# Tuning a minibinder against GemA

The target is the GemA protein from Bacteroidota, or possibly a single domain of it. The site is mostly helical, combining a helix from the middle of the chain with the C-terminal helix, the chain's last residue and a nearby stretch of strand.

Target sequence: MNQEQYKAAYAILHKTGLIAQKENIVASISQGRTTSMRGLNHQESIDLIRYLKESQPSNNDRDKMIRKLYYYCHQMGWTKLNPQGRLVANGQQFDEWAVKHSYLKKKLQAYTYPELPKLVSQFEQVYKSHLKAF

Starting binder, 86 residues: NEFDVTDEEMEIFGMFNKFLMDSLKKAKTPKDLVKAFIKFKKLVKKYEKKIKPKLVKEAYESFAIAGASKLEKILKKLFKKKGLNQ

Predicted starting complex, target first:
Amino acid sequence: MNQEQYKAAYAILHKTGLIAQKENIVASISQGRTTSMRGLNHQESIDLIRYLKESQPSNNDRDKMIRKLYYYCHQMGWTKLNPQGRLVANGQQFDEWAVKHSYLKKKLQAYTYPELPKLVSQFEQVYKSHLKAF
Amino acid sequence: NEFDVTDEEMEIFGMFNKFLMDSLKKAKTPKDLVKAFIKFKKLVKKYEKKIKPKLVKEAYESFAIAGASKLEKILKKLFKKKGLNQ
């Protein structure tokens, strides 16, 4: 594995939240021969990069989960007026909740794709509790 | 299983939930809830062709859940006033 491939693989592992699974992924690519990315031969290095690129969520899939969170913001009145006078989700208000109360206690932008499904499930329960508080 | 809500649909739900919150916070009697639901139904009917049928169903379910919770609070206050605590 050359230095450019090593940097690219590490960047994708961080972006996707797969760092903890790195050794298992490398072992799968090398058919159990090694757990080290630097231990991969030329073809195995290409296969790893292809696998990691294909494992990245499409921007569309991430956007759909974020839109579902913003849908619940609209449903709870966590909205603001934009310059055109339309109601839009209040991202700052969501982030204040996310830092203080979400299961990883960080802003939405810091959530990785694998972490989003549980955030969506948590926020759905927040919405249901909001409805029951009337 | 893919969530696909348009920006227009989100704006329409913002209106629905603003109406729901405003109406239910001000409601003090069961008659207020009936009046609020009639007005809410008119609002949903005005926009229902611009949103998916599944989302129309979710709008009515949200009102049903919040309205039931508000009705329970209204009834508890009435029973407490008459000394009927259950």
């Amino acid at each position: 594995m050359n230095q450019e491939q090593y940097k690219a693989a590490y960047a994708i592992l961080h972006k996707t939240g797969l760092i903890a699974q790195k050794e298992n992924i490398v072992a799968s690519i090398s058919q159990g021969r090694t757990t080290s990315m630097r231990g991969l031969n030329h073809q195995e290095s290409i296969d790893l990069i292809r696998y990691l690129k294909e494992s990245q969520p499409s921007n569309n899939d991430r956007d759909k989960m974020i839109r579902k969170l913003y849908y619940y913001c609209h449903q709870m009145g966590w909205t603001k007026l934009n310059p055109q006078g339309r109601l839009v989700a209040n991202g700052q208000q969501f982030d204040e909740w996310a830092v203080k109360h979400s299961y990883l206690k960080k802003k939405l932008q810091a959530y990785t794709y694998p972490e989003l499904p549980k955030l969506v499930s948590q926020f759905e329960q927040v919405y249901k509790s909001h409805l029951k508080a009337f | 299983n893919e969530f696909d809500v348009t920006d227009e649909e989100m704006e329409i739900f913002g209106m629905f939930n603003k109406f729901l919150m405003d109406s239910l916070k001000k409601a003090k009697t069961p008659k207020d809830l009936v009046k609020a639901f009639i007005k809410f139904k008119k609002l949903v009917k005005k926009y229902e062709k611009k949103i998916k049928p599944k989302l129309v169903k979710e709008a009515y379910e949200s009102f049903a859940i919040a309205g039931a919770s508000k009705l329970e609070k209204i009834l508890k206050k009435l029973f407490k006033k008459k000394g009927l605590n259950q």

All structures and outcomes here are computed, so they are predictions of binding and have not been measured.

In the starting model, the binder's N-terminal loop and the early part of helix 1 lie along the target's Arg67, Tyr71, His74 and Gln75. The later part of helix 1 joins helix 3 around the target's terminal Phe134, and helix 3 also meets its Tyr71, Tyr127 and Leu131. Each round makes changes to the parent, meaning the best binder so far.

Round 1. Glu11His, in helix 1, is predicted to be harmless but brings no gain. Glutamate forms a salt bridge with the target's Arg86, whereas histidine rests against that arginine without pairing charges. This suggests that the salt bridge adds little beyond the contact itself, as is common for charges exposed to water. The starting design remains the parent.

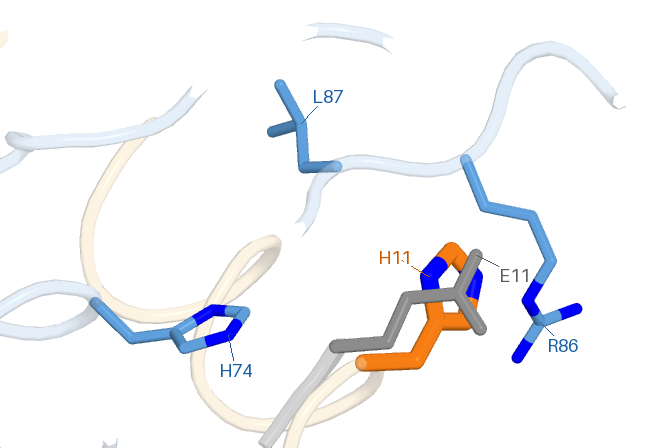
Glu11His, with the old side chain in gray, the new one in orange and the target's His74, Arg86 and Leu87 in blue. Here and below, any dashes link polar atoms that lie close in one sampled model; the text follows the consensus of the predictions, so the two can differ.

Round 2. Ser69Asn, in helix 3, is expected to leave affinity about where it was. Serine hydrogen-bonds to the target's backbone at Lys132 and Phe134. The longer asparagine bonds to the target's backbone at Leu131 instead and still touches Lys132. One small polar side chain appears able to replace another here, and the parent keeps serine.

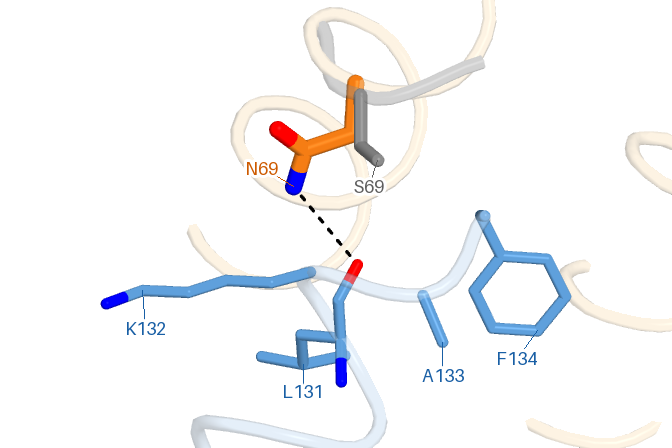
Ser69Asn beside the target's Leu131, Lys132, Ala133 and Phe134.

Round 3. Met10His, in helix 1, gives a large predicted loss. Methionine lies against the target's Arg67, Tyr71 and His74, and its backbone hydrogen-bonds to His74. The variant cannot be placed reliably on the target, so its contacts are unknown. A rigid, polar ring is plausibly a poor substitute for a flexible, nonpolar chain among these side chains. Met10 stays.

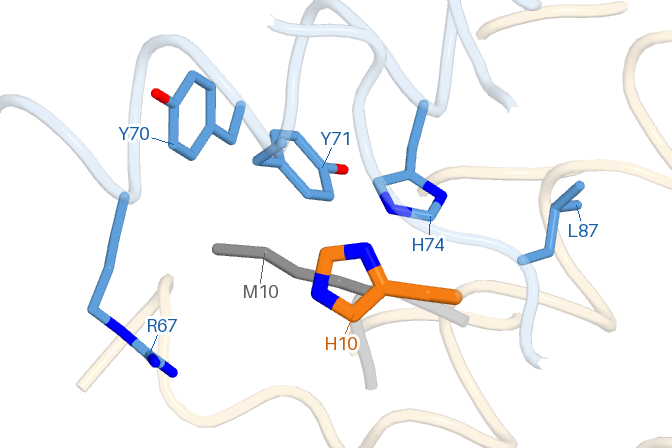
Met10His among the target's Arg67, Tyr70, Tyr71, His74 and Leu87.

Round 4. Asp4Asn in the N-terminal loop and Met10Leu in helix 1 are together predicted to be harmless. Asp4 has no lasting contact, while asparagine reaches the target's Lys64. Leucine preserves the contacts with the target's Tyr71 and His74, including the hydrogen bond, and exchanges Arg67 for Tyr70. Set beside histidine, this suggests that nonpolar character matters at position 10. With no predicted gain, neither change is kept.

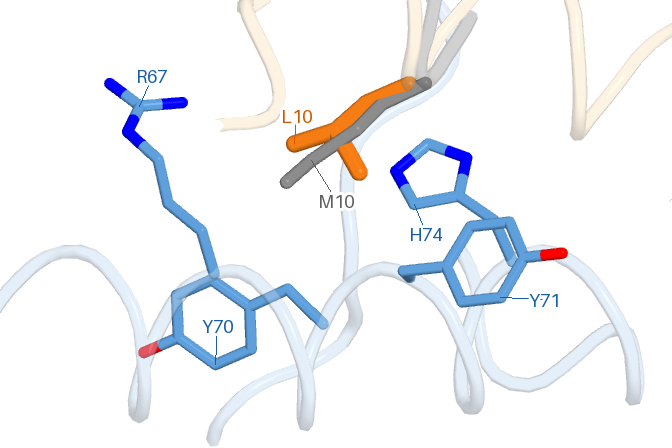
Met10Leu with the target's Arg67, Tyr70, Tyr71 and His74.

Round 5. Phe3Gln in the loop and Ser69Leu in helix 3 are predicted to be very harmful. No dependable bound arrangement emerges. In the parent, Phe3 covers the target's Arg67, Lys68 and Tyr71, a surface that glutamine would probably cover less well. Leucine, for its part, has no hydroxyl to take over serine's bonds to the target backbone. Either change could be responsible, and both are dropped.

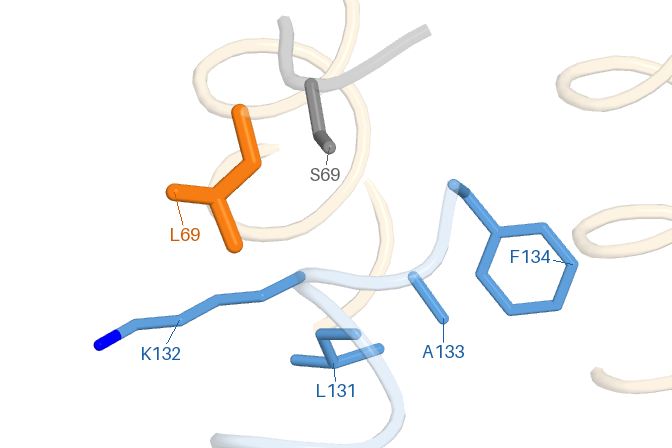
Ser69Leu next to the target's Leu131 through Phe134.

Round 6. Lys18Leu in helix 1 and Asn85Ser in helix 3 are expected to enhance affinity. Lys18 has no steady partner, but leucine settles against the target's Leu87, on the strand. Position 85 makes no lasting contact with either side chain. The new hydrophobic pairing is the likelier explanation, although the changes are not tested separately. Both enter the new parent.

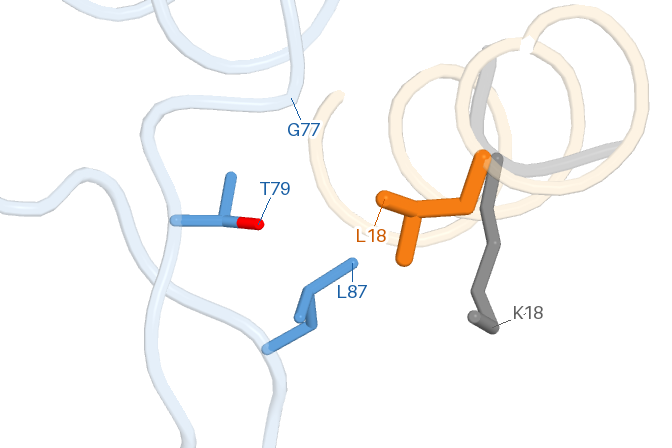
Lys18Leu near the target's Gly77, Thr79 and Leu87.

Round 7. Combining Met10Leu with Glu58His, in helix 3, produces a large predicted loss. Leu10 makes the same contacts as in round 4, and His58 retains glutamate's hydrogen bond to the target's Tyr71. The binder's Phe3 and Val5 lose touch with the target's Arg67 and Tyr71, respectively, while its Thr6 and Asn17 gain hydrogen bonds. Leucine's earlier tolerance casts suspicion on His58, but the contacts do not explain so large a drop. The parent stands.

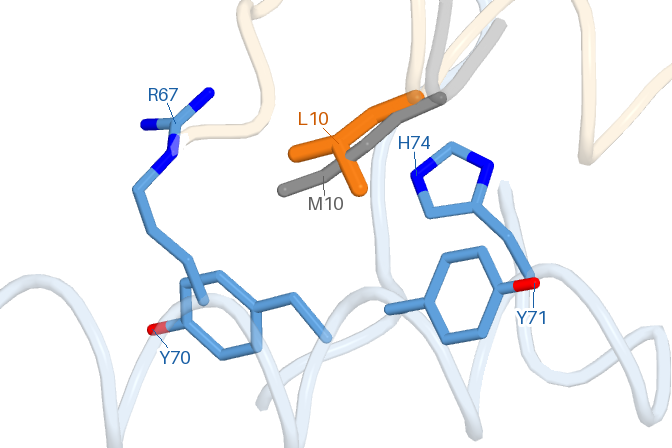
Met10Leu facing the target's Arg67, Tyr70, Tyr71 and His74.

Round 8. Phe3Tyr in the loop and Ser62Val in helix 3 are expected to reduce affinity. Tyrosine meets the target's Lys64 and hydrogen-bonds to Lys68, but gives up Arg67 and Tyr71. Valine loses serine's bond to the target's Tyr127 and only grazes Gln75, Tyr127 and Leu131. New bonds from the binder's Asn17 and Glu58 to the target's Gln75 apparently do not compensate. The shifted ring, the branched valine or both may be at fault, and neither is kept.

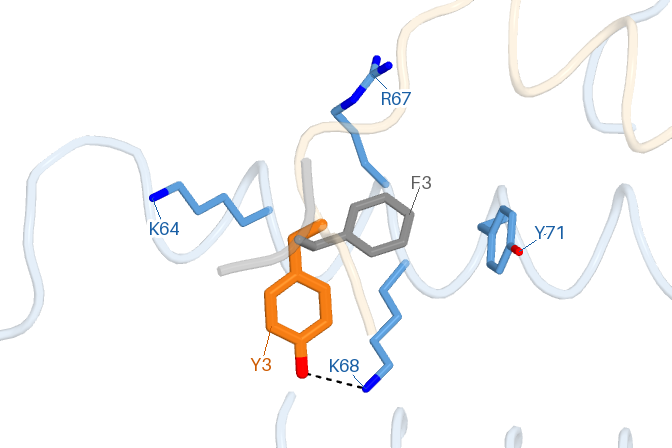
Phe3Tyr alongside the target's Lys64, Arg67, Lys68 and Tyr71.

Round 9. Met10Leu and Met21Asn, both in helix 1, are predicted to be harmful. In the current parent, Met21 spans the target's Met76, Gly77, His130 and Phe134, bridging both parts of the site. The short, polar asparagine reaches only Phe134. Leu10 stays against the target's Tyr71 and His74 without its backbone bond, and the binder's Phe3, Val5 and Leu18 also shed contacts. Losing the bridge is a plausible cause, though not an isolated one. Both methionines remain.

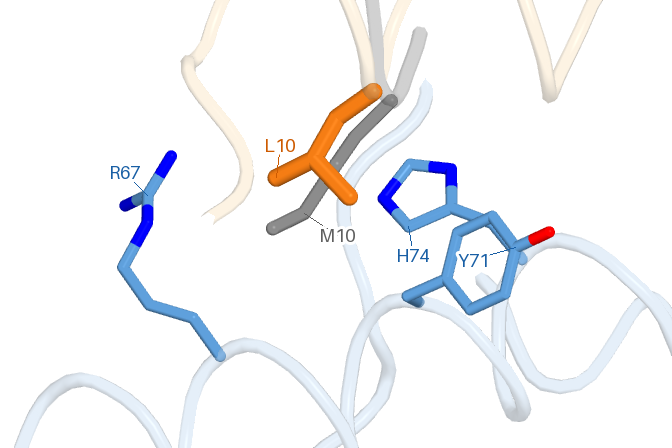
Met10Leu shown with the target's Arg67, Tyr71 and His74.

Round 10. Met21Gln with Lys73Arg, in helix 3, brings a predicted loss. Glutamine is close to methionine in length, yet it too touches only the target's Phe134, hinting that length cannot replace hydrophobicity. Arg73 stays on Phe134 and moves a backbone hydrogen bond from the target's Ala133 to Lys132, while the binder's Ser69 loses its hold on Phe134. That rearrangement may also contribute. The parent is unchanged.

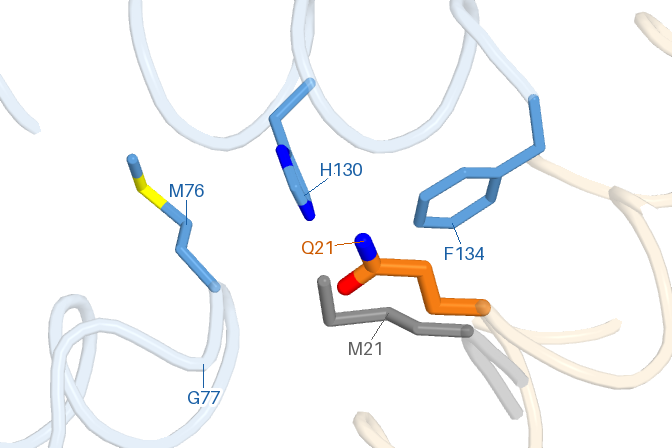
Met21Gln amid the target's Met76, Gly77, His130 and Phe134.

Round 11. With Phe13Trp in helix 1 and Ser62Asn in helix 3, affinity is expected to fall. Tryptophan meets the target's Tyr71 and Gln75 just as phenylalanine does, and asparagine keeps serine's interactions with the target's Tyr127 and Leu131. Elsewhere, the binder's Met21 parts from the target's His130. The contacts explain little, though both replacements are larger and might crowd the interface. Neither is carried forward.

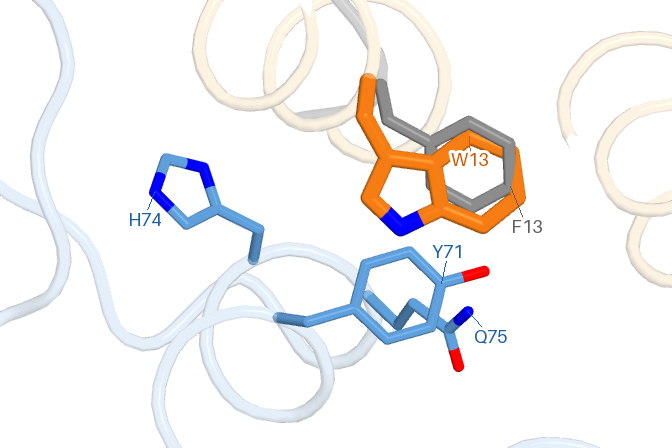
Phe13Trp by the target's Tyr71 and Gln75.

Round 12. Leu18His and Leu24Val, both in helix 1, are predicted to be very harmful. Histidine gives up the contact with the target's Leu87, and the shorter valine only brushes its Phe134. The binder's Leu20 and Ser69 also lose interactions with Phe134, although helix 3 gains some with the target's Lys132. Thinner hydrophobic coverage on separate patches probably accounts for the result. The parent keeps both leucines.

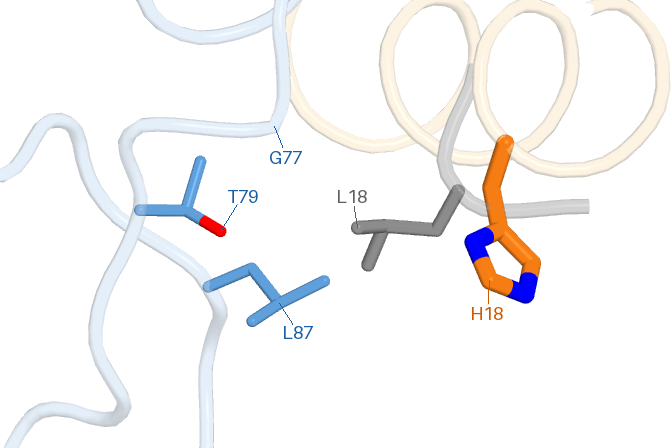
Leu18His with the target's Gly77, Thr79 and Leu87.

Round 13. Glu58Leu and Ala66Val, both in helix 3, are expected to reduce affinity sharply. The modelled complex is too uncertain to read contacts from. Leucine cannot supply glutamate's hydrogen bond to the target's Tyr71, and valine adds branched bulk where alanine fits against the target's Leu131 and Phe134. Either could unseat the helix, and the pair is discarded.

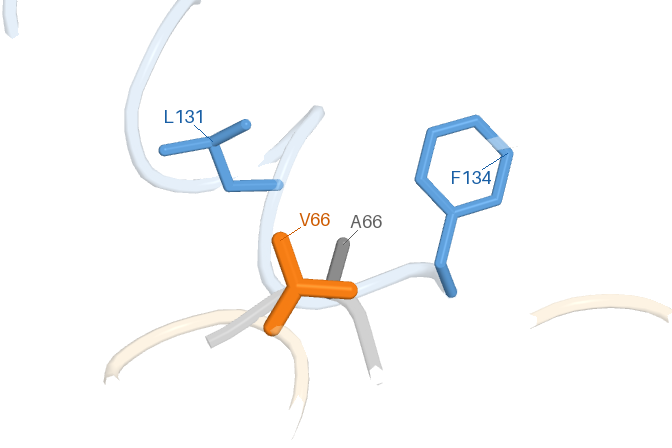
Ala66Val opposite the target's Leu131 and Phe134.

Round 14. Asp7Glu in helix 1 and Ala66Gly in helix 3 lead to a large predicted loss. Glutamate has aspartate's charge, yet it loses the salt bridge to the target's Arg67 and merely skims Arg86. Glycine leaves the target's Phe134 and hardly reaches Leu131, and it also tends to destabilize helices. The binder's Phe3, Leu18 and Leu20 lose contacts while its Asn17, Ile65 and Lys70 gain some. Both changes may carry a cost, and neither is adopted.

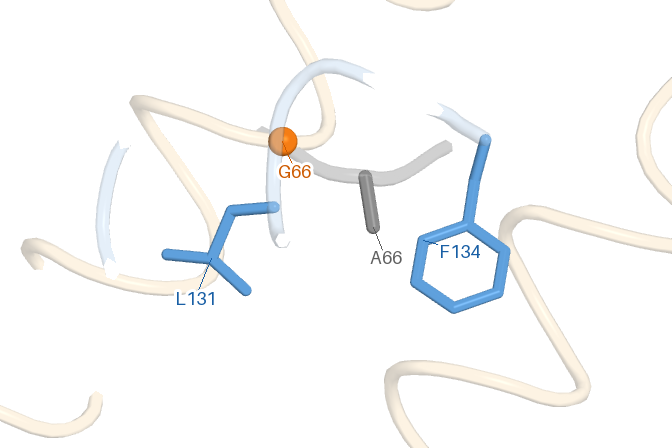
Ala66Gly near the target's Leu131 and Phe134.

Round 15. Lys25Arg in helix 1 and Lys70Arg in helix 3 are predicted to be helpful. Position 25, previously without a stable contact, now reaches the target's Phe134. Position 70 already touches that residue and adds a hydrogen bond to its backbone. Arginine's flat, charged tip can both lie against a ring and donate hydrogen bonds, which may suit a terminal phenylalanine. The credit cannot be divided, and both changes join the parent.

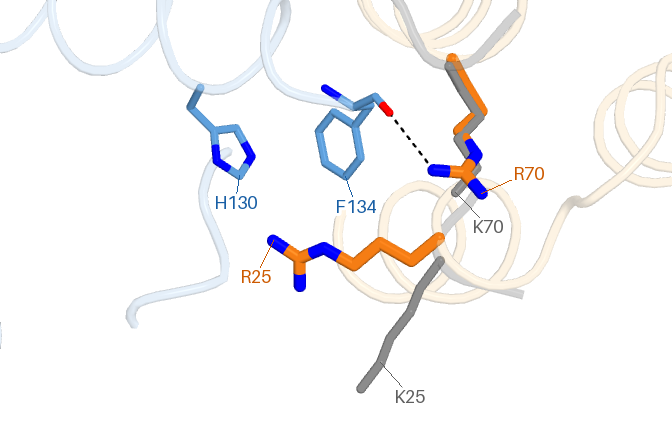
Lys70Arg and Lys25Arg with the target's His130 and Phe134.

Round 16. Phe13Met, alone in helix 1, yields a predicted gain. Methionine keeps the contact with the target's Tyr71 but not Gln75. Meanwhile, the binder's Glu11 reaches the target's Leu87, and the binder's Leu24 slips off the target's Phe134. The benefit belongs to this change, although the contacts offer no clear reason. A slimmer, flexible side chain may let helix 1 sit more comfortably. This variant becomes the parent.

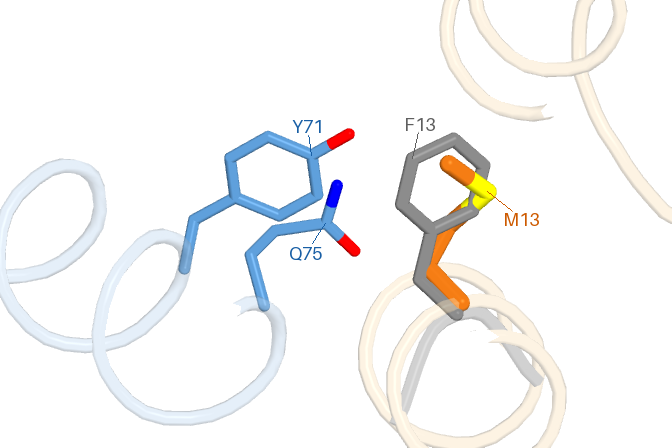
Phe13Met beside the target's Tyr71 and Gln75.

Round 17. Phe3Leu in the loop and Asp7Glu in helix 1 are predicted to be harmful. Leucine holds on to the target's Lys68 and Tyr71 but loses Arg67, and glutamate again fails to form the salt bridge to that arginine. The binder's Asn1 gains a backbone bond to the target's Lys68. Since both changes loosen the hold on Arg67, that is a reasonable guess at the cause. Phe3 and Asp7 are retained.

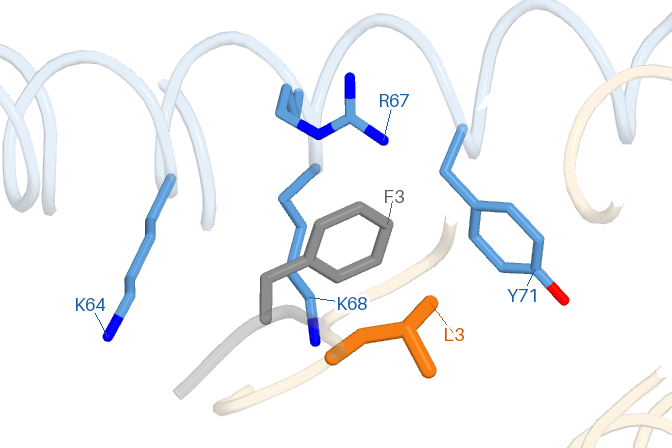
Phe3Leu along the target's Lys64, Arg67, Lys68 and Tyr71.

Round 18. Asn17Ala in helix 1 and Ser62Ala in helix 3 are expected to enhance affinity. Ala17 gives up hydrogen bonds to the target's backbone at His74 and Gln75 but still touches Gln75. Ala62 gives up the bond to the target's Tyr127 but stays against Leu131. The binder's Met13 now meets the target's Gln75, and its Ala66 regains the target's Leu131. Alanine favors helices and has no polar side chain to strip of water, which may outweigh the lost bonds. Both changes are kept, with their separate effects unknown.

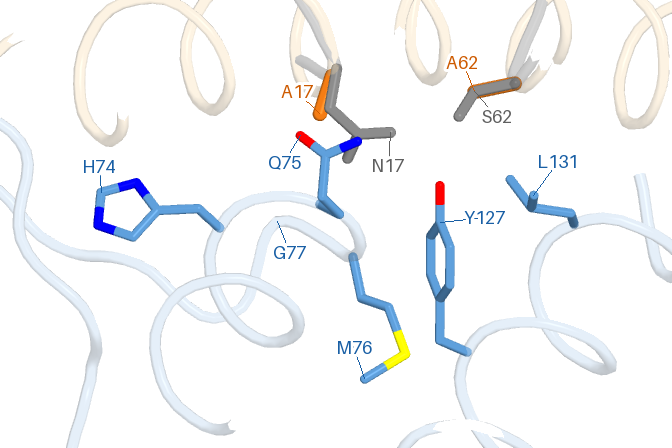
Asn17Ala and Ser62Ala with the target's His74, Gln75, Tyr127 and Leu131.

The best design overall is that of round 18, carrying Phe13Met, Asn17Ala, Lys18Leu, Lys25Arg, Ser62Ala, Lys70Arg and Asn85Ser. It shows a large predicted gain over the start, and its interface is modelled with confidence.

Final binder: NEFDVTDEEMEIMGMFALFLMDSLRKAKTPKDLVKAFIKFKKLVKKYEKKIKPKLVKEAYEAFAIAGASRLEKILKKLFKKKGLSQ

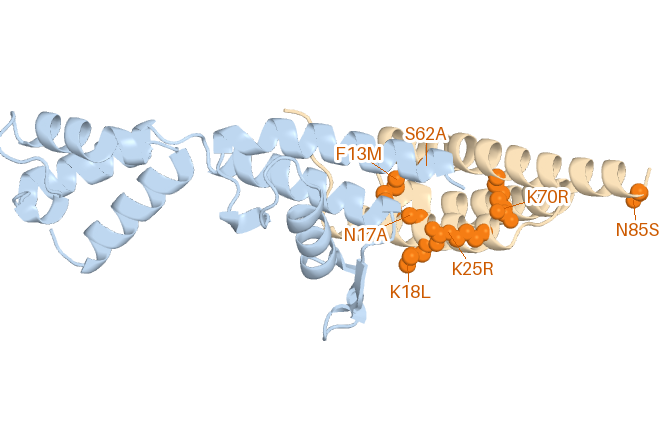
The final complex, with the target in pale blue, the binder in pale orange and the side chains that differ from the start as orange spheres.

Along the target's central helix, the predictions favor nonpolar coverage of Arg67, Tyr71 and His74. The binder supplies it with phenylalanine at 3, methionine at 10 (where leucine can be tolerated) and methionine in preference to phenylalanine at 13. Its short acidic Asp7 pairs with the target's Arg67, and its Glu58 bonds to the target's Tyr71. Leucine at 18 extends the interface to the target's Leu87, while methionine at 21 links the central helix to the C-terminal region.

Around the target's Leu131 and Phe134, the favored binder has alanines at 62 and 66, nonpolar Leu20 and Ile65, a small polar residue at 69, and long basic side chains in Arg25, Arg70 and Lys73. Alanine at 17 is favored together with Ala62, even at the price of hydrogen bonds.

The predictions argue most directly against histidine at binder position 10. Less certainly, because the changes come in pairs, they argue against replacing Phe3 or Glu58, lengthening Asp7, placing polar residues at 18 or 21, shortening Leu24, adding bulk at 13, 62 or 66, and using glycine at 66 or leucine at 69.